Nanobody design against ribosomal protein L7AE

The target was L7AE from Bacillales, annotated as a protein of the large ribosomal subunit. The site lay where the edge of its beta sheet met the flanking helices.

Target sequence: MDKVHQMLGMAMRAGKVVSGEEQVVSAIRSGAASLVFLSDDAASNARKKITDKCTHYRVPLVTVGSREALGRAIGKPERVTVAVTDPGFADAMRKWCE

Starting nanobody: QVQLVESGGGLVQAGGSLRLSCAASGFTLKKAISYWYRQAPGKEREWVAAIFGSGSITEYADSVKGRFTISRDNAKNTVYLQMNSLKPEDTAVYYCYVTGFRVYWGQGTQVTVSA

Predicted structure:
């Protein structure tokens, strides 16, 4: 969990993160999302919507911690979902966190 | 080498039961999100059930609630779909889908429910 949050922070500072349901869905549809994160405490509506989009577009989806922890990782109060928009960061996360 | 292998499909009469299995090798299901999807001829693939995280969160499509149960056996690295009170409209190829840092689809297993 700490490695994931640290890597998200780096990706955010590099401008390679979008967050929030609408932006993440848009990134999934456009092919910009390389890896999507969803908080463990996401409400069922948000969980289903993000899951359906990730499955349809074959985008990897990882559940992690609380929305507070996910938000804090990228400098926000809380976030239910975050997308990494750079394949390089996504590959690095797979290597270090998987 | 990563594999997802579905089994347990077949022909069954309406009202009957089947238990589908999806065995994973090359990675552990314990930390992944596992789904069952199905696709009937001429239709789009649709979500059926999901099991998240430690296995405490399960979700179902409205059309199967109360009839289908998703479960996971971490020791056997296998996810299951218990299908009860089967109806002809449940006829489809059923697919195991697993996601995490990577995504995997199984090859599918045919379920045919006769009237």
């Amino acid at each position: 969990m700490d490695k994931v949050h640290q890597m998200l922070g780096m990706a955010m500072r590099a401008g390679k993160v979008v967050s929030g349901e609408e932006q993440v869905v848009s990134a999934i549809r456009s092919g910009a999302a390389s890896l999507v994160f969803l908080s463990d405490d996401a409400a069922s509506n948000a969980r289903k919507k993000i899951t359906d989009k990730c499955t349809h577009y074959r985008v990897p989806l990882v559940t992690v911690g609380s929305r507070e922890a996910l938000g804090r990782a990228i400098g926000k109060p809380e976030r239910v979902t975050v997308a990494v928009t750079d394949p390089g960061f996504a590959d690095a996360m797979r290597k270090w966190c998987e | 080498q990563v594999q997802l292998v579905e089994s347990g499909g077949g022909l069954v009469q309406a009202g009957g039961s089947l238990r589908l299995s999806c065995a994973a090798s090359g990675f552990t299901l314990k930390k992944a999100i596992s789904y069952w999807y199905r696709q009937a001829p001429g239709k789009e693939r649709e979500w059926v059930a999901a099991i998240f995280g430690s296995g405490s969160i399960t979700e179902y499509a409205d059309s199967v609630k109360g009839r289908f149960t998703i479960s996971r056996d971490n020791a056997k690295n296998t996810v299951y779909l218990q299908m009860n009170s089967l109806k002809p409209e449940d006829t489809a190829v059923y697919y195991c889908y697993v996601t995490g840092f990577r995504v995997y689809w199984g090859q599918g297993t045919q379920v045919t429910v006769s009237a």

Nothing was measured experimentally; all structures and binding effects were computed. Numbering is sequential along each chain, rather than by an antibody scheme, and every change was made in the binder.

At the start, the binder's CDR3 hydrogen-bonded to the backbone of target Leu61 through Thr99 and Gly100. Its Phe101 sat in a largely hydrophobic patch including target Leu35, Phe37, Val62, Met93 and Cys97, and its Arg102 formed a salt bridge with target Glu98. CDR2 lay against target Arg47, while framework Tyr37 and Trp105 met target Thr55.

1. Leucine in place of both Ile33 and Tyr35, with lysine in place of Phe101, hurt predicted binding. The nanobody adopted a different pose, its new CDR1 leucines meeting target Met7, Gly88 and Phe89, while its Lys101 only grazed target Ala14 and Lys16. A charge probably suited the original hydrophobic patch poorly, though that change was not tested alone.

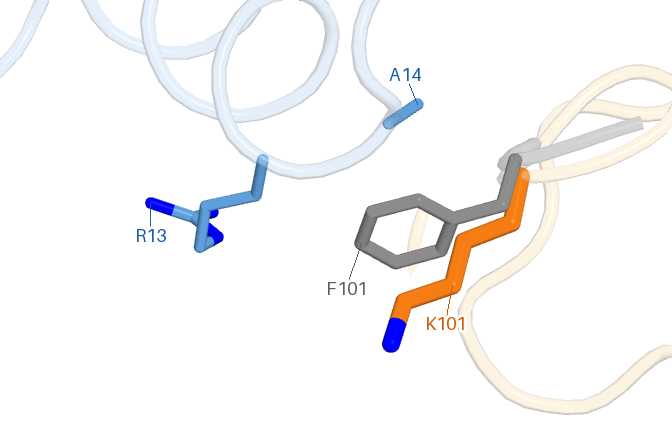
Lysine (orange) in place of Phe101 (gray) near target Arg13 and Ala14 (blue), with the old binder laid onto the new pose. Dashes in these pictures mark polar contacts in a single prediction; a bond that most other predictions lack is treated as absent in the text.

2. When the binder carried lysine in place of Tyr35, histidine in place of Tyr97, isoleucine in place of Thr99 and serine in place of Gly100, its predicted affinity fell sharply. No reliable pose emerged. The old residues had engaged target Thr51, Thr55 and Leu61, so several neighbouring supports may have been disturbed together.

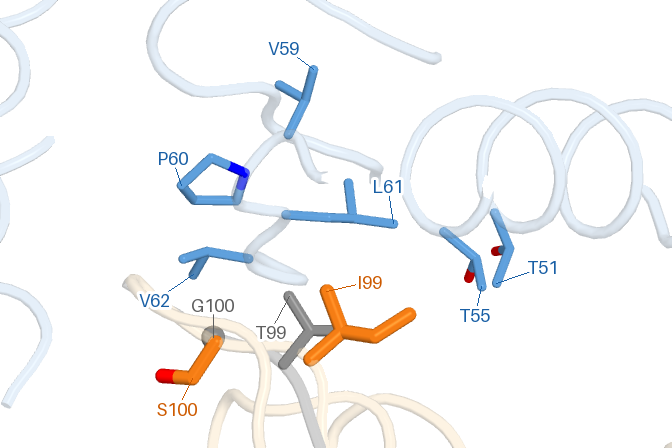
Serine in place of Gly100 and isoleucine in place of Thr99, with target Val59 through Val62.

3. With serine in place of Tyr35, tyrosine in place of Phe52, threonine in place of Ile57 and isoleucine in place of Val103, modelled affinity moved upward, and this became the current lead. Binder Ile103 reached target Arg58 and Val59 as well as Pro60, plausibly through its extra carbon. Binder Tyr52 stayed against target Arg47, which the new threonine only brushed. The serine gave up a hydrogen bond to target Thr51, apparently a dispensable one.

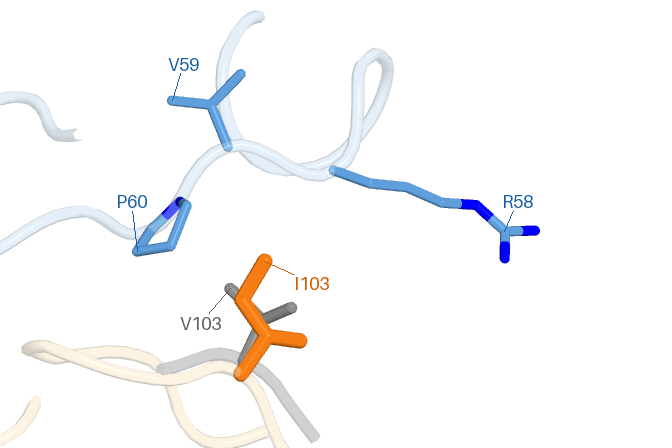
Isoleucine in place of Val103, beside target Arg58, Val59 and Pro60.

4. Owing to isoleucine in place of both Leu29 and Thr57, and glutamine in place of Thr99, the modelled complex weakened greatly. The glutamine traded the hydrogen bond to target Leu61 for bonds to target Cys54, Thr55 and Val59, and binder Ile57 settled against target Arg47. A short side chain may fit the strand edge better, but with contacts also gained, the size of the loss was unexplained.

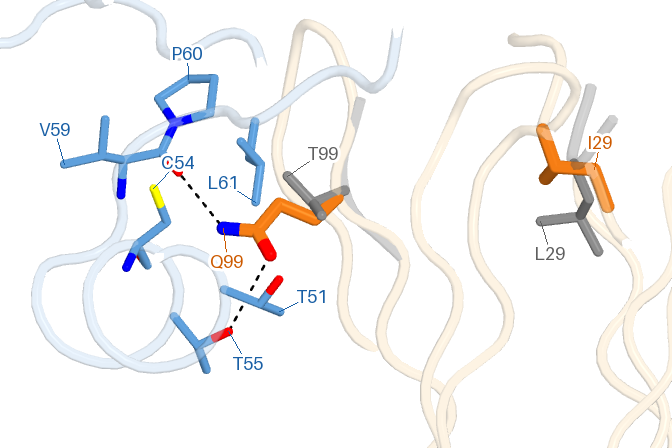
Glutamine in place of Thr99 and isoleucine in place of Leu29, with target Cys54, Thr55, Val59 and Leu61.

5. Binding was computed for isoleucine in place of Thr57, serine in place of Thr99, tyrosine in place of Arg102 and phenylalanine in place of Ile103, which together hurt it badly. The pose was uncertain. Tyrosine could not have kept the salt bridge to target Glu98, and phenylalanine may have been too bulky beside target Pro60.

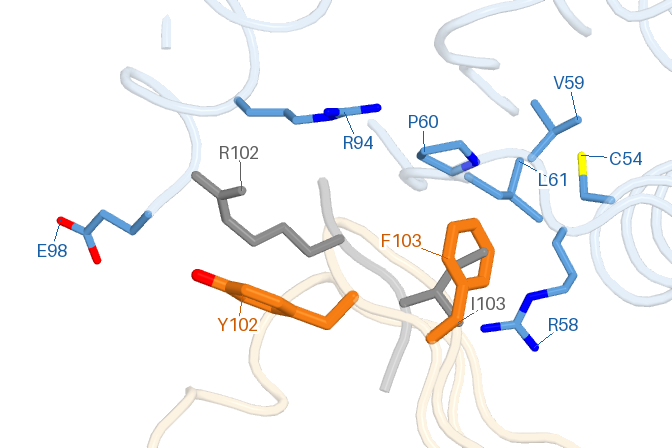
Phenylalanine in place of Ile103 and tyrosine in place of Arg102, with target Pro60, Arg94 and Glu98.

6. Once the binder carried glutamine in place of Tyr97 and tyrosine in place of Arg102, its expected affinity dropped steeply. It could not be placed with confidence. The changes removed both a ring that had rested on target Thr55 and the charge paired with target Glu98; either could have mattered.

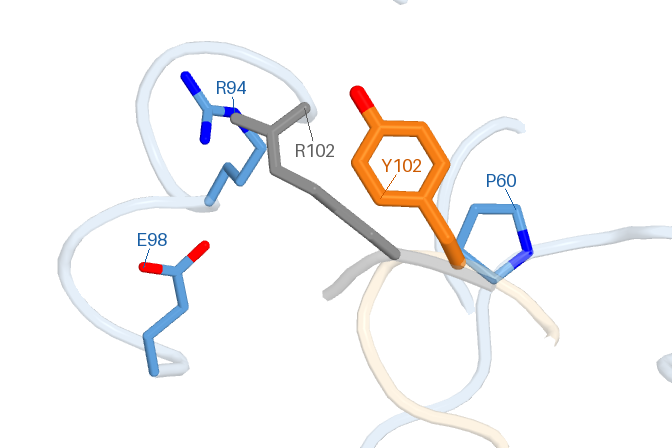
Tyrosine in place of Arg102, with target Pro60, Arg94 and Glu98.

7. With leucine in place of Ala32, lysine in place of Gly55 and glycine in place of Ser56, predicted affinity rose, and all three joined the current lead. None of these positions touched the target consistently before or after, but binder Tyr52 gained contact with target Thr51. The benefit may have been indirect, through the shape of CDR1 or CDR2.

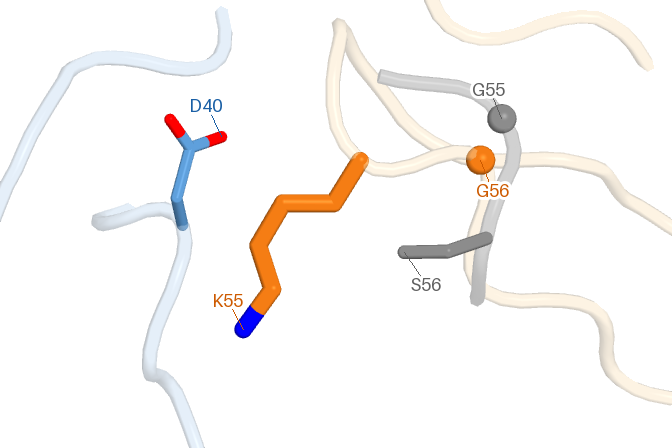
Lysine in place of Gly55 and glycine in place of Ser56 near target Asp40, with the old binder laid onto the new pose.

8. Arginine in place of Lys31 and phenylalanine in place of Arg102 left the predicted complex much weaker. Binder position 31 kept its backbone hydrogen bond to target Thr63. The phenylalanine still lay against target Arg94 but lost target Glu98, suggesting that the salt bridge had outweighed any repulsion between the two arginines.

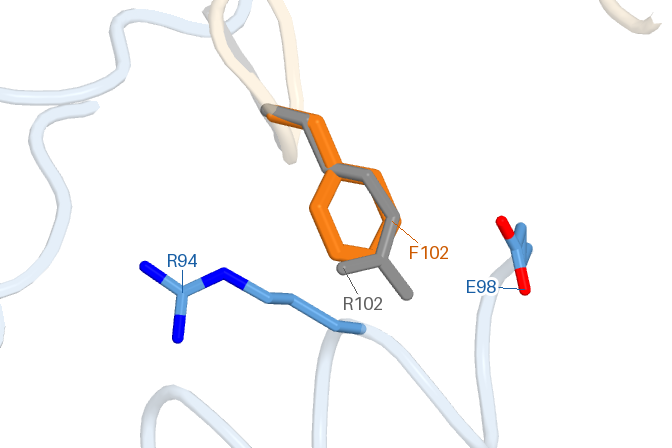
Phenylalanine in place of Arg102, with target Arg94 and Glu98.

9. Binding was modelled for tyrosine in place of Gly53, histidine in place of Tyr97 and aspartate in place of Gly100, and it suffered heavily. The histidine still met target Thr55, and the aspartate kept the backbone bond to target Leu61. Other contacts came and went without clearly explaining the result, although a carboxylate may have been costly to desolvate beside the strand.

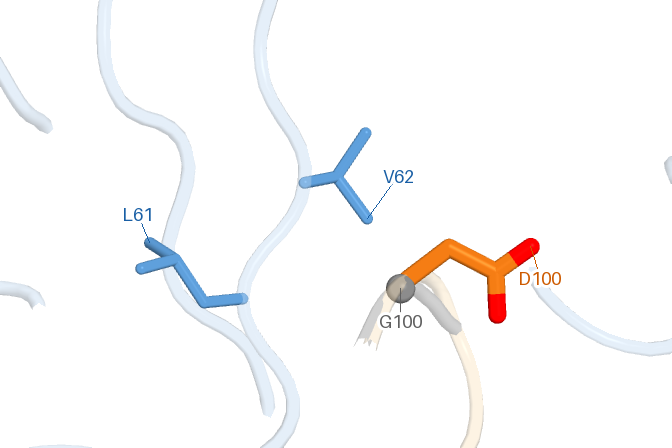
Aspartate in place of Gly100, beside target Leu61 and Val62.

10. Carrying leucine in place of Ile33, asparagine in place of Thr99, aspartate in place of Phe101 and isoleucine in place of Arg102, the binder lost much of its predicted affinity. No dependable pose was found. Offering an acid to the hydrophobic patch while removing the partner of target Glu98 probably undermined CDR3.

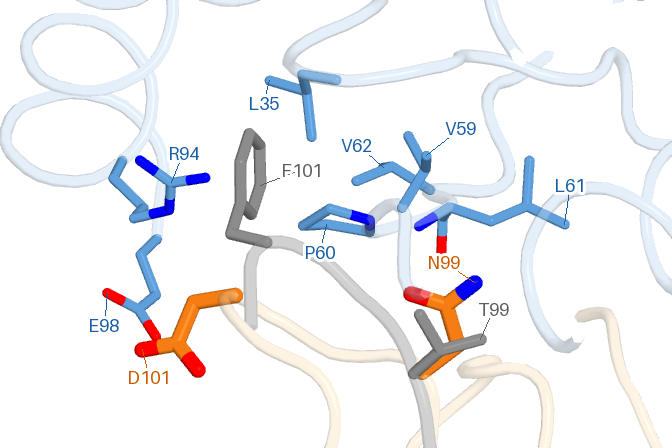
Aspartate in place of Phe101 and asparagine in place of Thr99, laid onto the earlier pose with target Leu35, Leu61 and Val62.

11. With glutamate in place of Ser54 and isoleucine in place of Thr58, computed affinity climbed, and both entered the current lead. Neither position held a lasting contact, before or after. Nearby, however, binder Tyr52, Lys55 and Thr57 gained packing against target Leu38, Asp40 and Arg47, respectively. CDR2 seemed to sit more snugly, although binder Lys31 lost its bond to target Thr63.

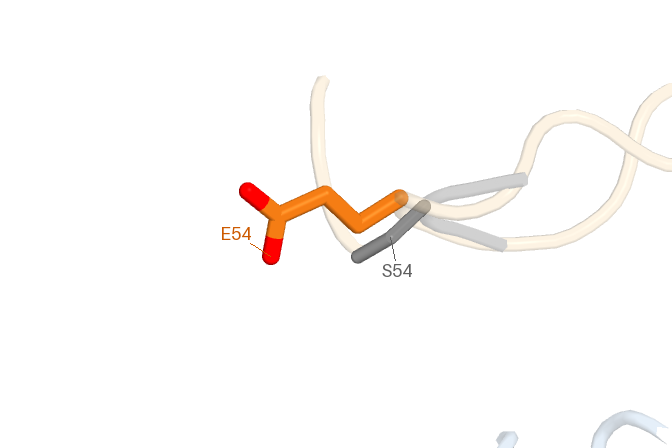
Glutamate in place of Ser54, with no target residue close enough to draw.

12. Owing to phenylalanine in place of Tyr52, serine in place of Thr99, tyrosine in place of Arg102 and valine in place of Ile103, the modelled complex weakened. Without its hydroxyl, binder residue 52 lost a hydrogen bond to target Thr51 and contact with target Leu38 and Thr63. The salt bridge to target Glu98 vanished, as did binder Gly100's backbone bond, and the valine reached only target Pro60. These losses probably added up.

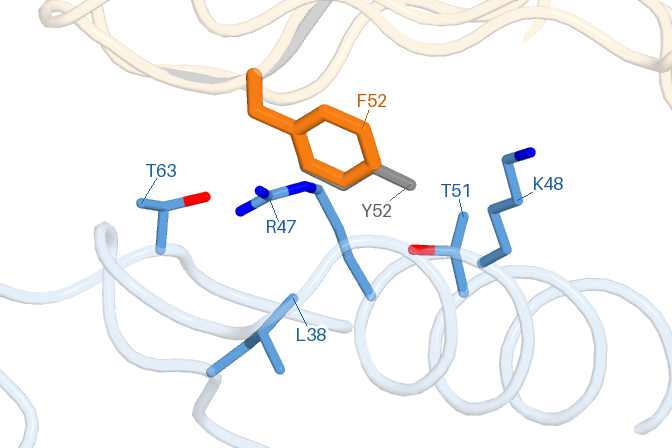
Phenylalanine in place of Tyr52, with target Leu38, Arg47, Thr51 and Thr63.

13. Leucine in place of Ile33, glutamine in place of Phe101, valine in place of Ile103 and asparagine in place of Tyr104 severely hurt predicted binding. The pose was unresolved. Binder Tyr104 had only skimmed the target, so losing the well-packed ring at binder position 101 seemed a likelier cause.

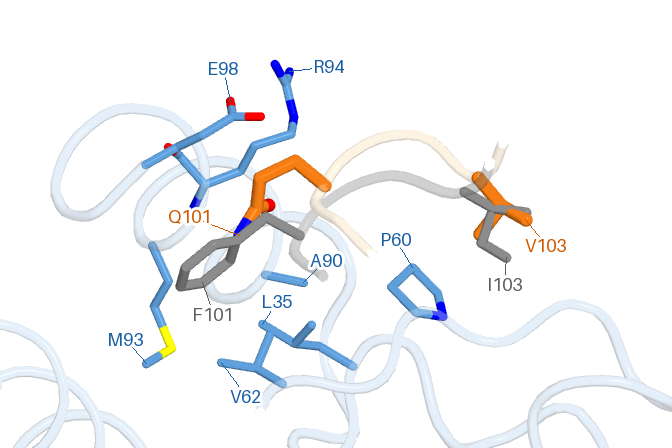
Glutamine in place of Phe101 and valine in place of Ile103, laid onto the earlier pose with target Leu35, Pro60 and Met93.

14. When the binder carried threonine in place of Ile33, arginine in place of Tyr52, proline in place of Lys55 and serine in place of Phe101, its expected affinity plunged. There was no trustworthy pose. Serine presumably left the hydrophobic patch uncovered, and the arginine would have faced the like charge of target Arg47.

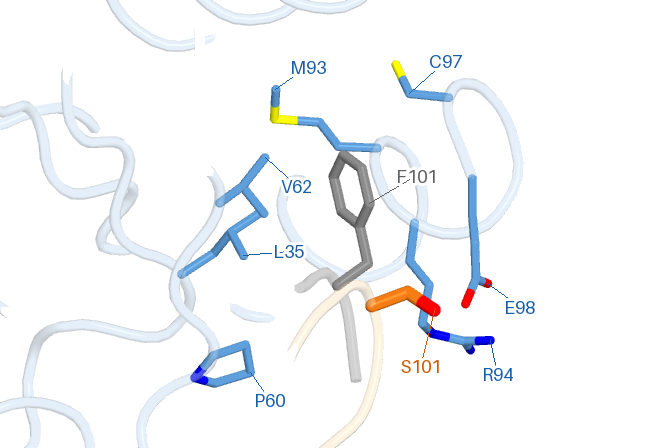
Serine in place of Phe101, laid onto the earlier pose with target Leu35, Val62, Met93 and Cys97.

15. With tryptophan in place of Tyr52, histidine in place of Tyr97 and lysine in place of Gly100, modelled affinity moved far downward. The binder's placement was uncertain. The larger ring may have crowded target Leu38 and Thr51, and the lysine may have obstructed the close approach to target Leu61.

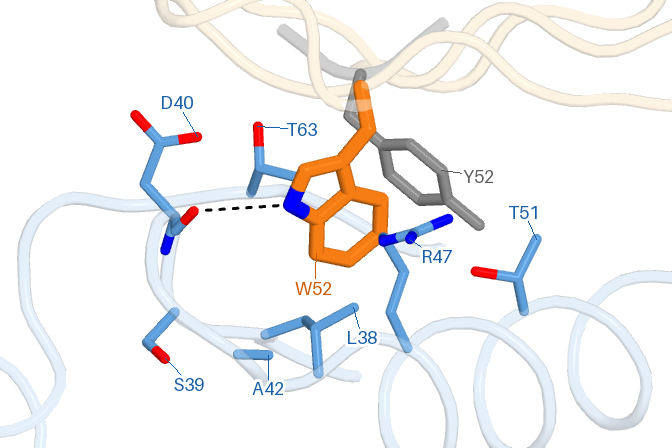
Tryptophan in place of Tyr52, with target Leu38, Arg47, Thr51 and Thr63.

16. Leucine in place of Ile33, arginine in place of Tyr52, threonine in place of Tyr97 and phenylalanine in place of Gly100 greatly weakened the predicted complex. Again no pose was convincing. Rings that had met target Arg47 and Thr55 were gone, and a bulky one stood at the strand edge; any of these might have contributed.

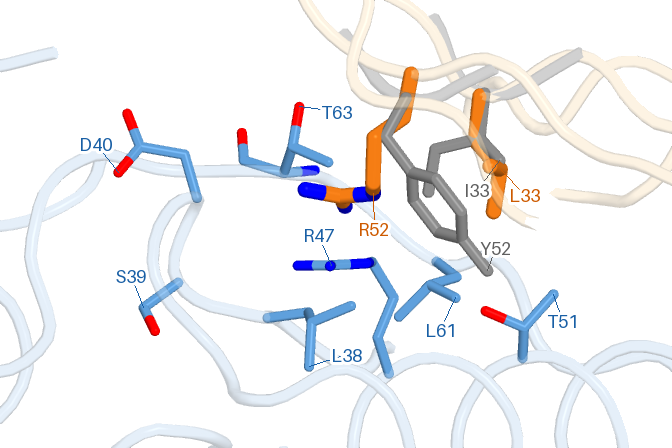
Arginine in place of Tyr52 and leucine in place of Ile33, laid onto the earlier pose with target Arg47, Leu61 and Thr63.

The best design came from trial 11 and also carried the changes of trials 3 and 7. It was predicted to bind far better than the start, with a confidently modelled interface.

Final nanobody: QVQLVESGGGLVQAGGSLRLSCAASGFTLKKLISSWYRQAPGKEREWVAAIYGEKGTIEYADSVKGRFTISRDNAKNTVYLQMNSLKPEDTAVYYCYVTGFRIYWGQGTQVTVSA

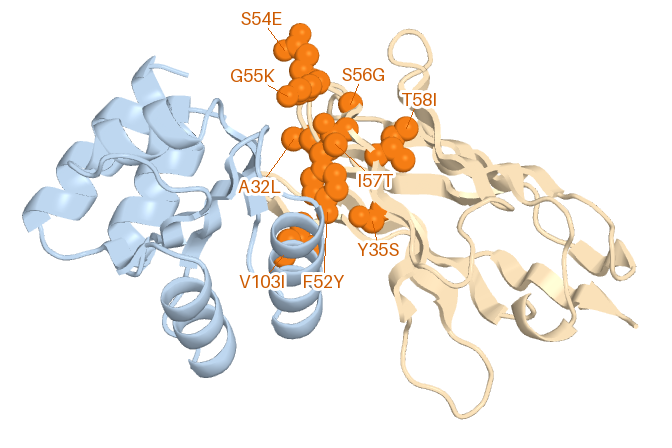
The final complex, with the target pale blue, the binder pale orange and side chains differing from the start as orange spheres.

Because changes always came in groups, preferences at single positions remained inferences. In the binder's CDR3, the predictions favored aromatic Tyr97 against target Thr55, compact Thr99 and Gly100 along target Leu61, and Phe101 in the hydrophobic patch. They also favored positively charged Arg102 opposite target Glu98 and aliphatic Ile103 over target Pro60. Elsewhere in the binder, they favored keeping Ile33 against target Leu61 and Thr63, and Tyr52 for both its ring and its hydroxyl, with room for change at loop positions outside the interface. Designs fared worse when they put a polar or charged residue at binder position 101, removed the charge at 102, added a side chain at 100, or replaced Tyr97 or Thr99.